Engineer: An aspartate sits in a loop at this site, with both antibody chains reaching toward it. It belongs to our target, a MaoC-like domain-containing protein from Pseudomonadota.

The target sequence is: MQKTVKQTQALFDNYGVLNGDNDILHYDDAYAKQRGFRGTLGHGLMYTAYVCDLGAKKFGRDWHYKGRLTVKYVRGVCPGDDLVTTITSDNQVHCKSQFDTTLVGTVGLA

The starting antibody Fv is: VH: QVQLVQSGAEVKKPGSSVKVSCKASGGSFSNFFIHWVRQAPGQGLEWIGKIFPKDGYINYNQKFKGRATITADKSTSTAYMELSSLRSEDTAVYYCARGSVGQPDALVYWGQGTLVTVSS VL: QIQLTQSPSSLSASVGDRVTITCSASSSSNRLYWYQQKPGKAPKAWIYFISNLFSGVPSRFSGSGSGTDYTLTISSLQPEDFATYYCQQYDSALYTFGGGTKVEIK

Co-folded model of the target and the binder:
Amino acid sequence: MQKTVKQTQALFDNYGVLNGDNDILHYDDAYAKQRGFRGTLGHGLMYTAYVCDLGAKKFGRDWHYKGRLTVKYVRGVCPGDDLVTTITSDNQVHCKSQFDTTLVGTVGLA
Amino acid sequence: QVQLVQSGAEVKKPGSSVKVSCKASGGSFSNFFIHWVRQAPGQGLEWIGKIFPKDGYINYNQKFKGRATITADKSTSTAYMELSSLRSEDTAVYYCARGSVGQPDALVYWGQGTLVTVSS
Amino acid sequence: QIQLTQSPSSLSASVGDRVTITCSASSSSNRLYWYQQKPGKAPKAWIYFISNLFSGVPSRFSGSGSGTDYTLTISSLQPEDFATYYCQQYDSALYTFGGGTKVEIK
């Protein structure tokens, strides 16, 4: 089970308004590149939300009552990346871009 | 409350330099870009450049590169913009400006402006 | 480098009129802002990310954009709305302002 989302600066900007996460690495691409990144960095909680969406699809109603997830953010995601979120049949989770594995973890029911 | 207070008006001769100060209070100084923007009489807004005081990262409008020097002093929470080789077309009100926590790339807080007049 | 063209450069309108100001950019961005400026005063941040009003901005103001064309609309012009409006776009460390649109009382 998987979902692909094209990452864009607009997604990062709009999420930052909702969440109040205003670290300049999410917003200023020239600054982020000066710090050695390929561009601005996506918000880790956006990718956790993609995992939650797939968790709800896989486990149905029980996800809302008993769902559990554990995730680790491993690498950054930049505008232009295609981010593929996958839940395997044995409940492993990963997000992968064209460049890196960016998130790993597990999902399940308590 | 975030406040930006600028130095007073200046009258300069062509060929000289001017250095305008911008003292920030009421919030974090080092974690926000300080921008410089000018406005000639009856004209629009023109961005000069910005500095990130935490590490001194600077960007200039190419038009001003070589004449403008932007600096910051974290110990006094003060940013500076120096413009050299002044001409009559540099007569303008010079503003400093800063983003907010919610909108770090917008120009939310503005200084009162500093009139620089260049005349012989 | 981004180029921003505002139109009209000025307009005259009556209280109660619907006013539309346009800003045309050389490239598309979510990072488009509007500022209001009254004579002798610093600009005020007015709209962020194309369509979101800053706190304290009256609901008669709205912003929109499609592709590279952006608008600021005042649904029913009030006396305090006579000012100059600037669009501004951020791209790759650079800040660019439009030329401004002066809104005057008829």
């Amino acid at each position: 089970m998987q979902k692909t989302v094209k990452q864009t600066q607009a997604l990062f900007d709009n999420y930052g308004v909702l969440n109040g996460d205003n670290d300049i690495l999410h917003y200023d691409d020239a600054y982020a590149k000066q710090r050695g990144f390929r561009g601005t960095l996506g918000h880790g909680l956006m990718y956790t939300a993609y995992v939650c969406d797939l968790g709800a699809k896989k486990f149905g109603r029980d996800w809302h009552y008993k769902g559990r997830l554990t995730v680790k953010y491993v690498r950054g995601v930049c505008p232009g990346d295609d981010l593929v979120t996958t839940i395997t049949s044995d409940n492993q989770v990963h997000c992968k871009s064209q460049f890196d594995t960016t998130l790993v973890g597990t999902v399940g029911l308590a | 409350q975030v406040q930006l207070v600028q130095s007073g008006a200046e009258v300069k001769k062509p060929g000289s330099s001017v250095k305008v100060s911008c003292k920030a209070s009421g919030g974090s100084f080092s974690n926000f870009f300080i921008h410089w923007v000018r406005q000639a009489p009856g004209q629009g807004l023109e961005w000069i450049g910005k500095i990130f005081p935490k590490d001194g990262y600077i960007n200039y409008n190419q038009k001003f590169k070589g004449r403008a020097t932007i600096t910051a002093d974290k110990s006094t929470s003060t940013a500076y913009m120096e413009l050299s080789s002044l001409r009559s077309e540099d007569t303008a009100v010079y503003y400093c400006a800063r983003g907010s926590v919610g909108q770090p790339d917008a120009l939310v807080y503005w200084g009162q402006g500093t009139l620089v007049t260049v005349s012989s | 480098q981004i180029q921003l063209t505002q139109s009209p450069s000025s307009l005259s309108a009556s209280v109660g009129d619907r006013v539309t100001i346009t800003c045309s950019a050389s490239s598309s961005s979510n990072r488009l802002y509007w500022y209001q400026q009254k004579p002798g005063k610093a600009p005020k941040a007015w709209i962020y990310f194309i369509s979101n009003l800053f706190s304290g901005v009256p609901s008669r103001f709205s912003g929109s954009g499609s592709g590279t064309d952006y608008t600021l609309t005042i649904s029913s012009l009030q006396p305090e709305d006579f000012a100059t409006y600037y669009c501004q776009q951020y791209d790759s460390a650079l800040y660019t302002f439009g030329g401004g649109t002066k809104v005057e009382i008829k």

How do they meet?

Analyst: That residue is target Asp28. Numbering runs sequentially along each chain, and I mark every binder residue as heavy or light. Heavy Lys50 forms a salt bridge with the aspartate, light Tyr90 hydrogen-bonds to it, and heavy Phe33 rests against it. Heavy Phe52 covers target Ile24 and Tyr31, while light Arg31 pairs with target Asp13. All structures and effects on binding here come from computational predictions, and none is measured.

Engineer: True or false: the heavy D105L candidate would outperform the starting design.

Analyst: True, it is predicted to bind better. Heavy Asp105, in CDR-H3, holds a negative charge close to target Asp28. Leucine removes that charge and packs against target Tyr27, and light Arg31 gains contact with target Gln9. Relief of repulsion and added packing probably both help. This becomes the current lead.

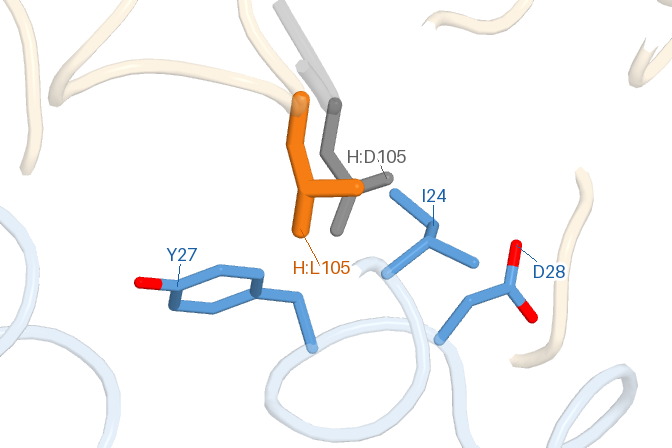
Heavy D105L, with the old side chain gray, the new one orange, and target Ile24, Tyr27 and Asp28 blue. Here and below, any dashes link polar atoms that lie close in one sampled model; a bond that most other predictions lack is treated as absent in the text.

Engineer: What does light N30H do to affinity?

Analyst: It raises predicted affinity. In the current lead, light Asn30 of CDR-L1 has no stable target contact. Histidine lies against helical target residues Gln9, Ala10 and Asp13, hydrogen-bonding to the last. Its larger polar side chain seems to bridge a gap, although light Phe49 loses contact with target Val17. The substitution is kept.

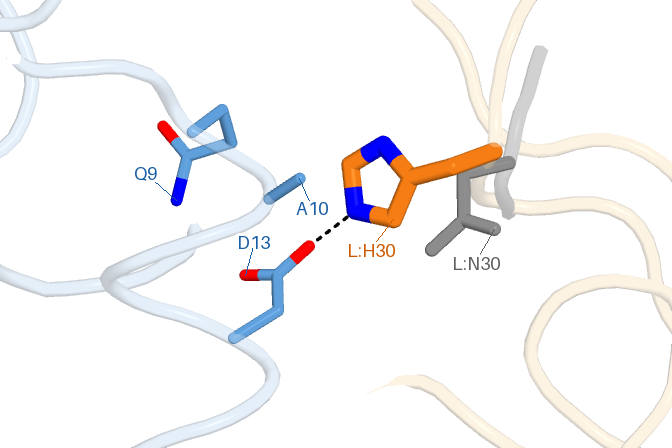
Light N30H beside target Gln9, Ala10 and Asp13.

Engineer: True or false: heavy F52R + light F49E would cost some binding.

Analyst: True, predicted binding falls. Heavy Arg52 keeps the phenylalanine's contacts and adds a salt bridge to target Asp23 and a hydrogen bond to target Tyr31. However, light Glu49 replaces packing on target Asp13 with a like charge, and target Asp28 loses both its salt bridge to heavy Lys50 and its contact with heavy Phe33. Either substitution could be responsible, and neither is kept.

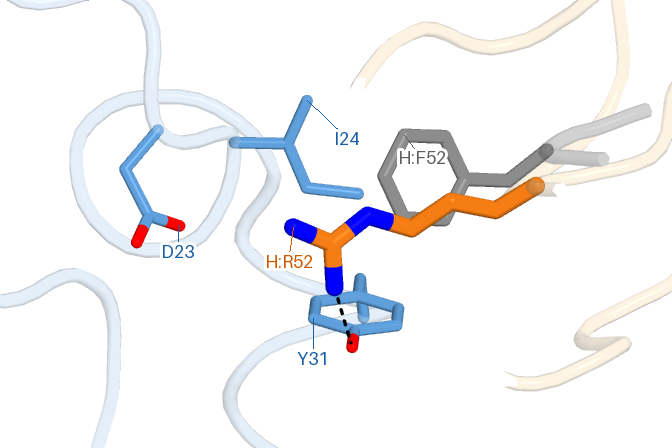
Heavy F52R with target Asp23, Ile24 and Tyr31.

Engineer: Would heavy G102R outperform the current lead?

Analyst: No, the predictions tie. Heavy Gly102 only grazes the target. Arginine hydrogen-bonds to the backbone of target Val17 and Leu18 and touches target Gly20, while heavy Val101 meets target Asn22. The added contacts bring no clear benefit, so the lead keeps its glycine.

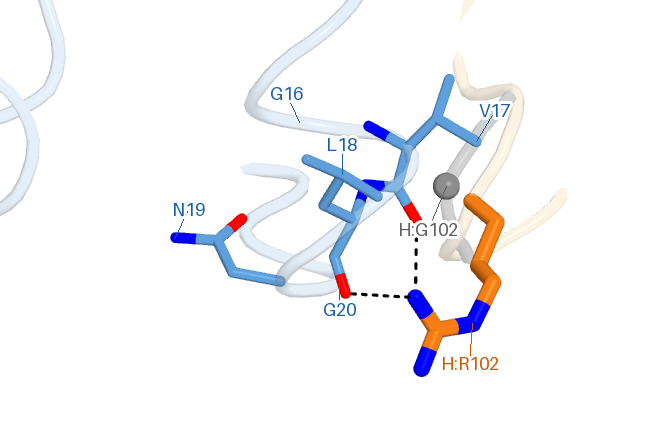
Heavy G102R beside target Gly16 through Gly20.

Engineer: How does light A93R affect affinity?

Analyst: Predicted affinity stays about level. Light Ala93, in CDR-L3, skims target Asp28 and Ala30. Arginine packs against that target alanine, and light Tyr48 reaches target Val17. The new charge finds no salt bridge, which may limit its value. The lead stands.

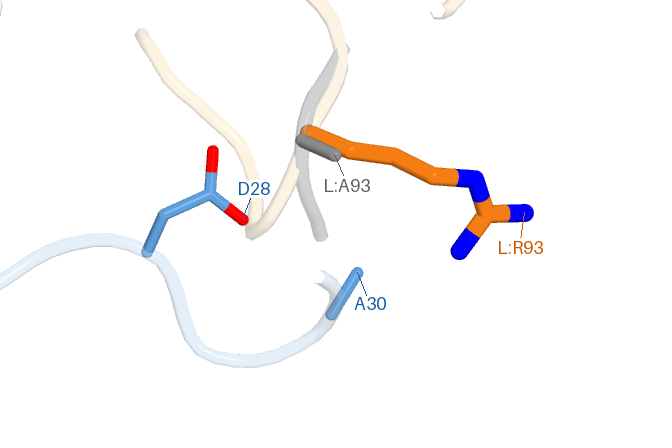
Light A93R with target Asp28 and Ala30.

Engineer: True or false: light A93G would give up some binding.

Analyst: False, it is predicted to gain. Glycine itself hardly meets the target, but nearby light Tyr90 now packs against target Asp28 and hydrogen-bonds to the backbone of target Asp29. Heavy Phe33 also reaches target Tyr31, though light His30 loses its packing on target Asp13. Glycine may let the loop settle more favorably. It is carried forward.

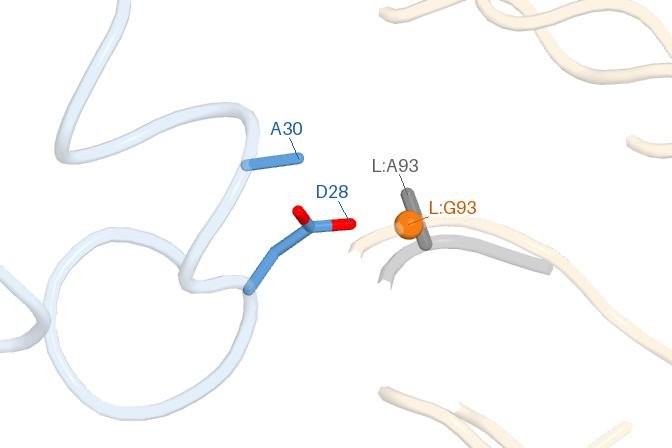
Light A93G with target Asp28 and Ala30.

Engineer: True or false: heavy P104Y + light R31N would beat the current lead.

Analyst: False, its predicted binding is far worse. Heavy Tyr104 keeps the proline's contact with target Tyr27, packs against target Asp21 and Asn22, and bonds to the backbone of target Gly20 and Asp21. But light Asn31 gives up the arginine's salt bridge to target Asp13, its bond to the target Tyr27 backbone and its contact with target Gln9. That loss is a plausible cause, though removing proline could also unsettle CDR-H3. Both are dropped.

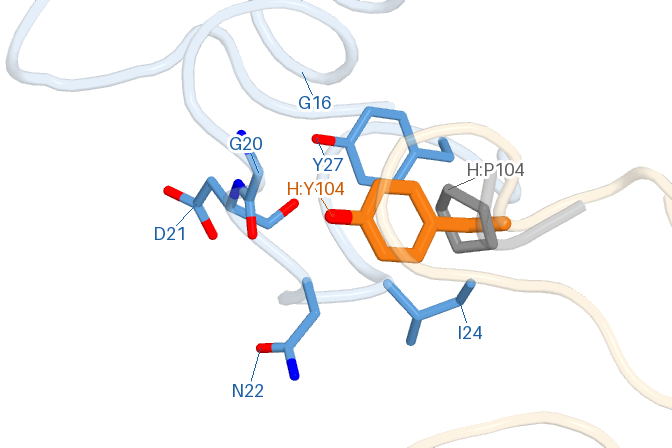
Heavy P104Y among target Gly20, Asp21, Asn22 and Tyr27.

Engineer: What does heavy F52Y do to affinity?

Analyst: It leaves computed affinity about the same. Either ring in this CDR-H2 position covers target Ile24 and Tyr31. The added hydroxyl finds no bonding partner on the target, and heavy Phe33 loses contact with target Tyr31. Phenylalanine stays.

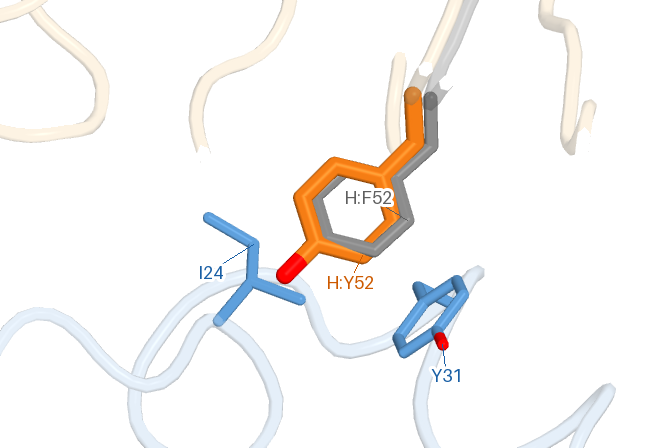
Heavy F52Y with target Ile24 and Tyr31.

Engineer: Would heavy G102R cost binding now that the lead has light Gly93?

Analyst: No, predicted binding is retained, without a clear gain. Where glycine brushes target Gly16 and Val17, arginine again bonds to the backbone of target Val17 and Leu18. Heavy Val101 and heavy Pro104 pick up target Asn22. These contacts appear insufficient on their own, and the lead is unchanged.

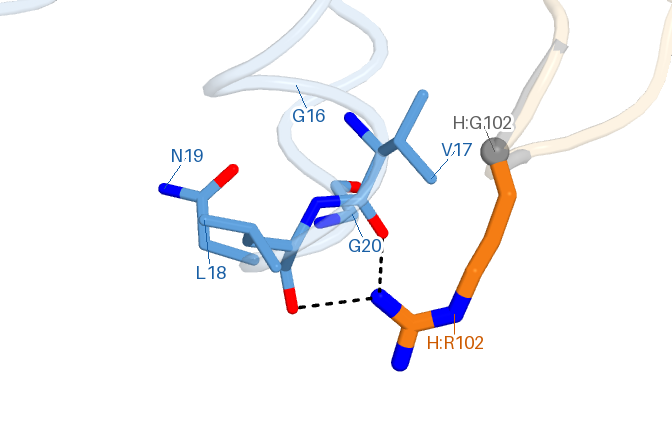
Heavy G102R with target Gly16 through Gly20.

Engineer: True or false: heavy G102R + heavy Q103L would outperform the current lead.

Analyst: True, the pair is predicted to bind better. Heavy Arg102 makes the same backbone bonds and also rests on target Val17. Heavy Gln103 scarcely reaches that valine, whereas leucine packs against it, as does framework residue light Tyr48. Since arginine alone ties, leucine makes the difference here, probably by helping bury the nonpolar valine. Whether it needs the arginine is untested. Both are kept.

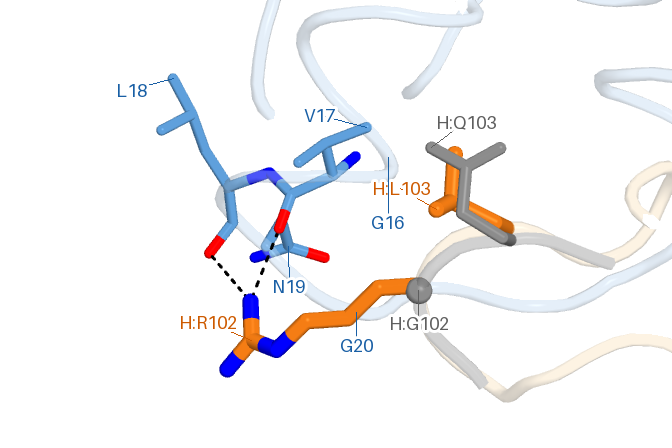
Heavy G102R + heavy Q103L beside target Gly16 through Gly20.

Engineer: What happens to affinity with light H30Y + light D91S?

Analyst: Little changes in the prediction. Light Tyr30 still touches target Ala10, but leaves target Gln9 and hydrogen-bonds to target Asn14 instead of Asp13. One bond may compensate for the other. Neither light Asp91 nor its serine replacement has a lasting target contact. The pair is set aside.

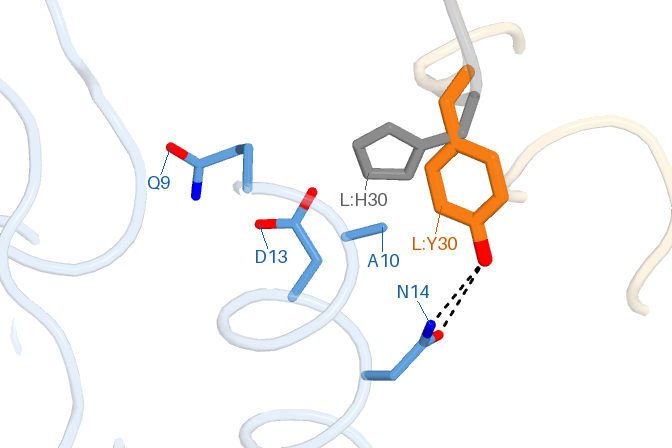
Light H30Y with target Gln9, Ala10, Asp13 and Asn14.

Engineer: True or false: light H30Q would weaken binding.

Analyst: False, modelled binding holds about steady. Like tyrosine, glutamine keeps target Ala10, loses target Gln9 and moves its hydrogen bond to target Asn14. This suggests that reaching the helix with a polar group matters more than having a ring. Histidine stays.

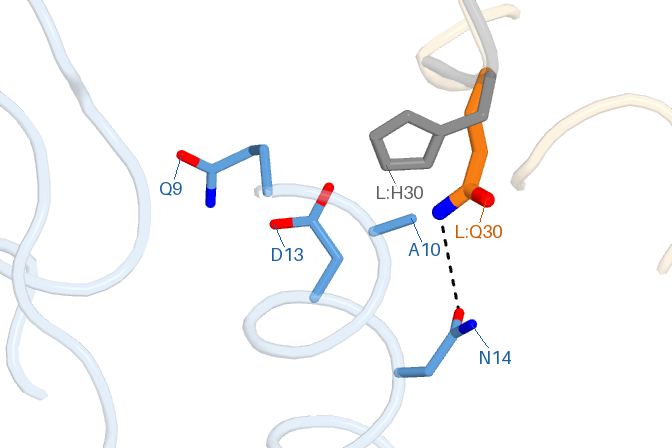
Light H30Q with target Gln9, Ala10, Asp13 and Asn14.

Engineer: Would heavy N31S + heavy R102Y bind better than the current lead?

Analyst: No, they are expected to tie. Heavy Asn31 and its serine replacement both just graze target Asn22. Heavy Tyr102 exchanges the arginine's backbone bonds for packing against target Val17, Asn19 and Gly20, so those bonds look replaceable. Neither substitution is adopted.

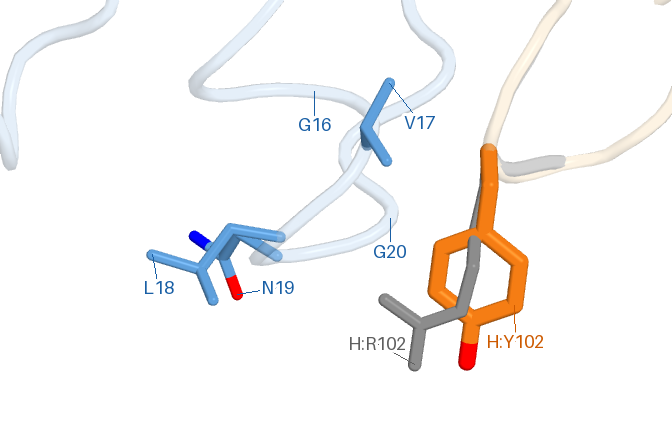
Heavy R102Y beside target Gly16 through Gly20.

Engineer: What does light S92D do to affinity?

Analyst: It makes no clear difference to predicted affinity. Light Ser92 lies at the fringe of target Asp29 and Ala30. Aspartate brings a like charge near target Asp29, while heavy Leu105 gains contact with target Asp28. Water may screen the repulsion at this edge, but the contacts do not settle it. Serine remains.

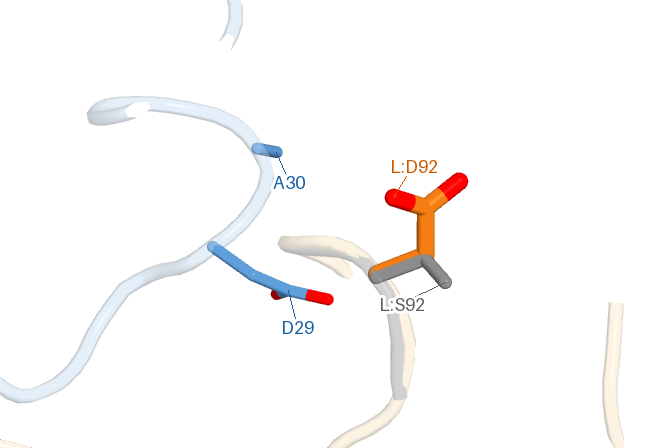
Light S92D with target Asp29 and Ala30.

Engineer: True or false: light H30Y alone would cost binding.

Analyst: False, binding is predicted to stay about the same. Tyrosine again keeps target Ala10 and trades the histidine's contacts with target Gln9 and Asp13 for a bond to target Asn14. The earlier tie therefore seems not to depend on light D91S. The lead is unchanged.

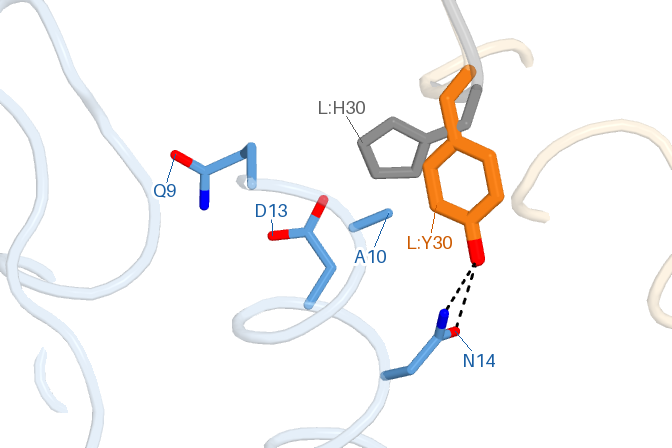
Light H30Y beside target Gln9, Ala10, Asp13 and Asn14.

Engineer: True or false: heavy F32S + heavy L105F would outperform the current lead.

Analyst: False, it is predicted to bind far worse. Heavy Phe32, in CDR-H1, packs against target Asn22, and serine loses that contact. Heavy Phe105 meets target Tyr27 as leucine does. Despite some gains elsewhere, heavy Phe33 leaves target Tyr31, light Tyr48 leaves target Val17, and light Tyr90 loses its bond to the target Asp29 backbone. Lost aromatic support, crowding by the new ring, or both could explain this spreading disruption. Neither is kept.

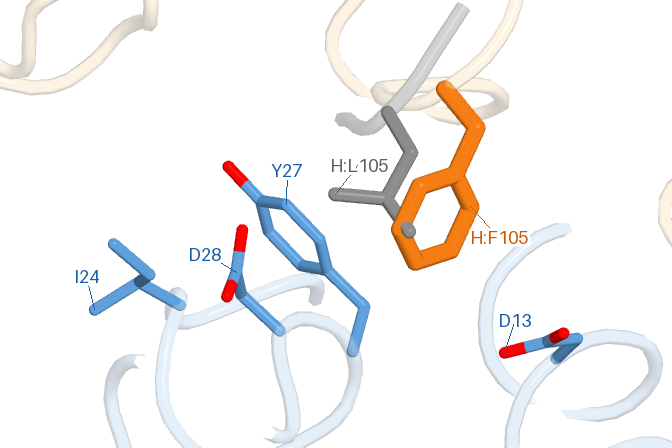
Heavy L105F among target Asp13, Ile24, Tyr27 and Asp28.

Engineer: How does heavy N59S affect affinity?

Analyst: Computed affinity is about the same. Neither heavy Asn59 nor serine engages the target steadily, which fits a tolerant position. Heavy Leu105 gains contact with target Asp28, and light Tyr48 loses target Val17. Asparagine stays.

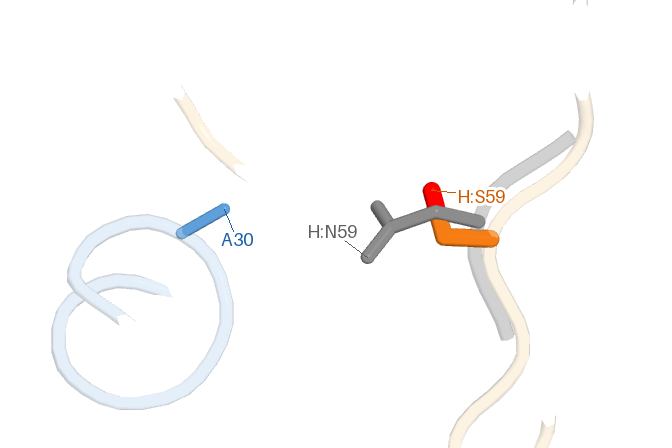
Heavy N59S with target Ala30.

Engineer: Which candidate ranks highest overall?

Analyst: The one combining heavy G102R + Q103L + D105L with light N30H + A93G. Its predicted binding is far better than the start's, and its interface is modelled with confidence, though whether it really binds is unknown.

Its sequence is: VH: QVQLVQSGAEVKKPGSSVKVSCKASGGSFSNFFIHWVRQAPGQGLEWIGKIFPKDGYINYNQKFKGRATITADKSTSTAYMELSSLRSEDTAVYYCARGSVRLPLALVYWGQGTLVTVSS VL: QIQLTQSPSSLSASVGDRVTITCSASSSSHRLYWYQQKPGKAPKAWIYFISNLFSGVPSRFSGSGSGTDYTLTISSLQPEDFATYYCQQYDSGLYTFGGGTKVEIK

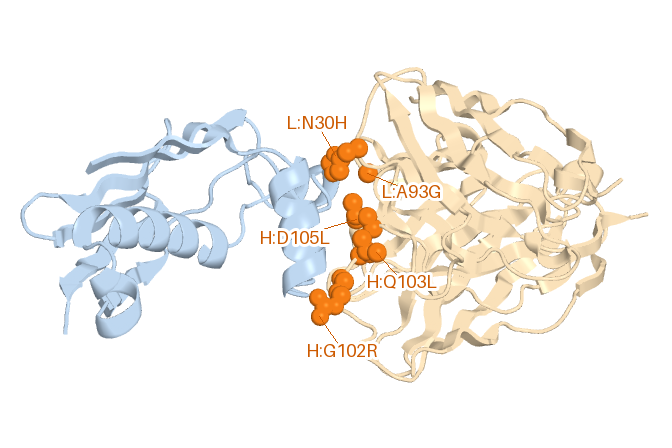
The whole final complex, with the target pale blue, the binder pale orange, and side chains that differ from the start as orange spheres.

Engineer: What does this target want from a binder?

Analyst: The predictions favor complementary partners for its aspartates: heavy Lys50 and light Tyr90 at target Asp28, and the long, positive light Arg31 at target Asp13. Light position 30 suits a hydrogen-bonding side chain that reaches the helix, with histidine, glutamine and tyrosine about equal.

Around those polar contacts they favor nonpolar packing. Heavy Leu105 meets target Tyr27, and heavy Leu103 meets target Val17 beside either arginine or tyrosine at heavy position 102. The rings of heavy Phe33 and heavy Phe52 cover target Ile24 and Tyr31. Glycine is preferred at light position 93, apparently because it helps light Tyr90 engage.

They argue against an acid at heavy position 105, although one is tolerated at light position 92. The other warnings come only from pairs, so individual blame is uncertain: avoid heavy F52R + light F49E, and especially heavy P104Y + light R31N and heavy F32S + heavy L105F. Each adds contacts while sacrificing established ones, and predicted binding falls.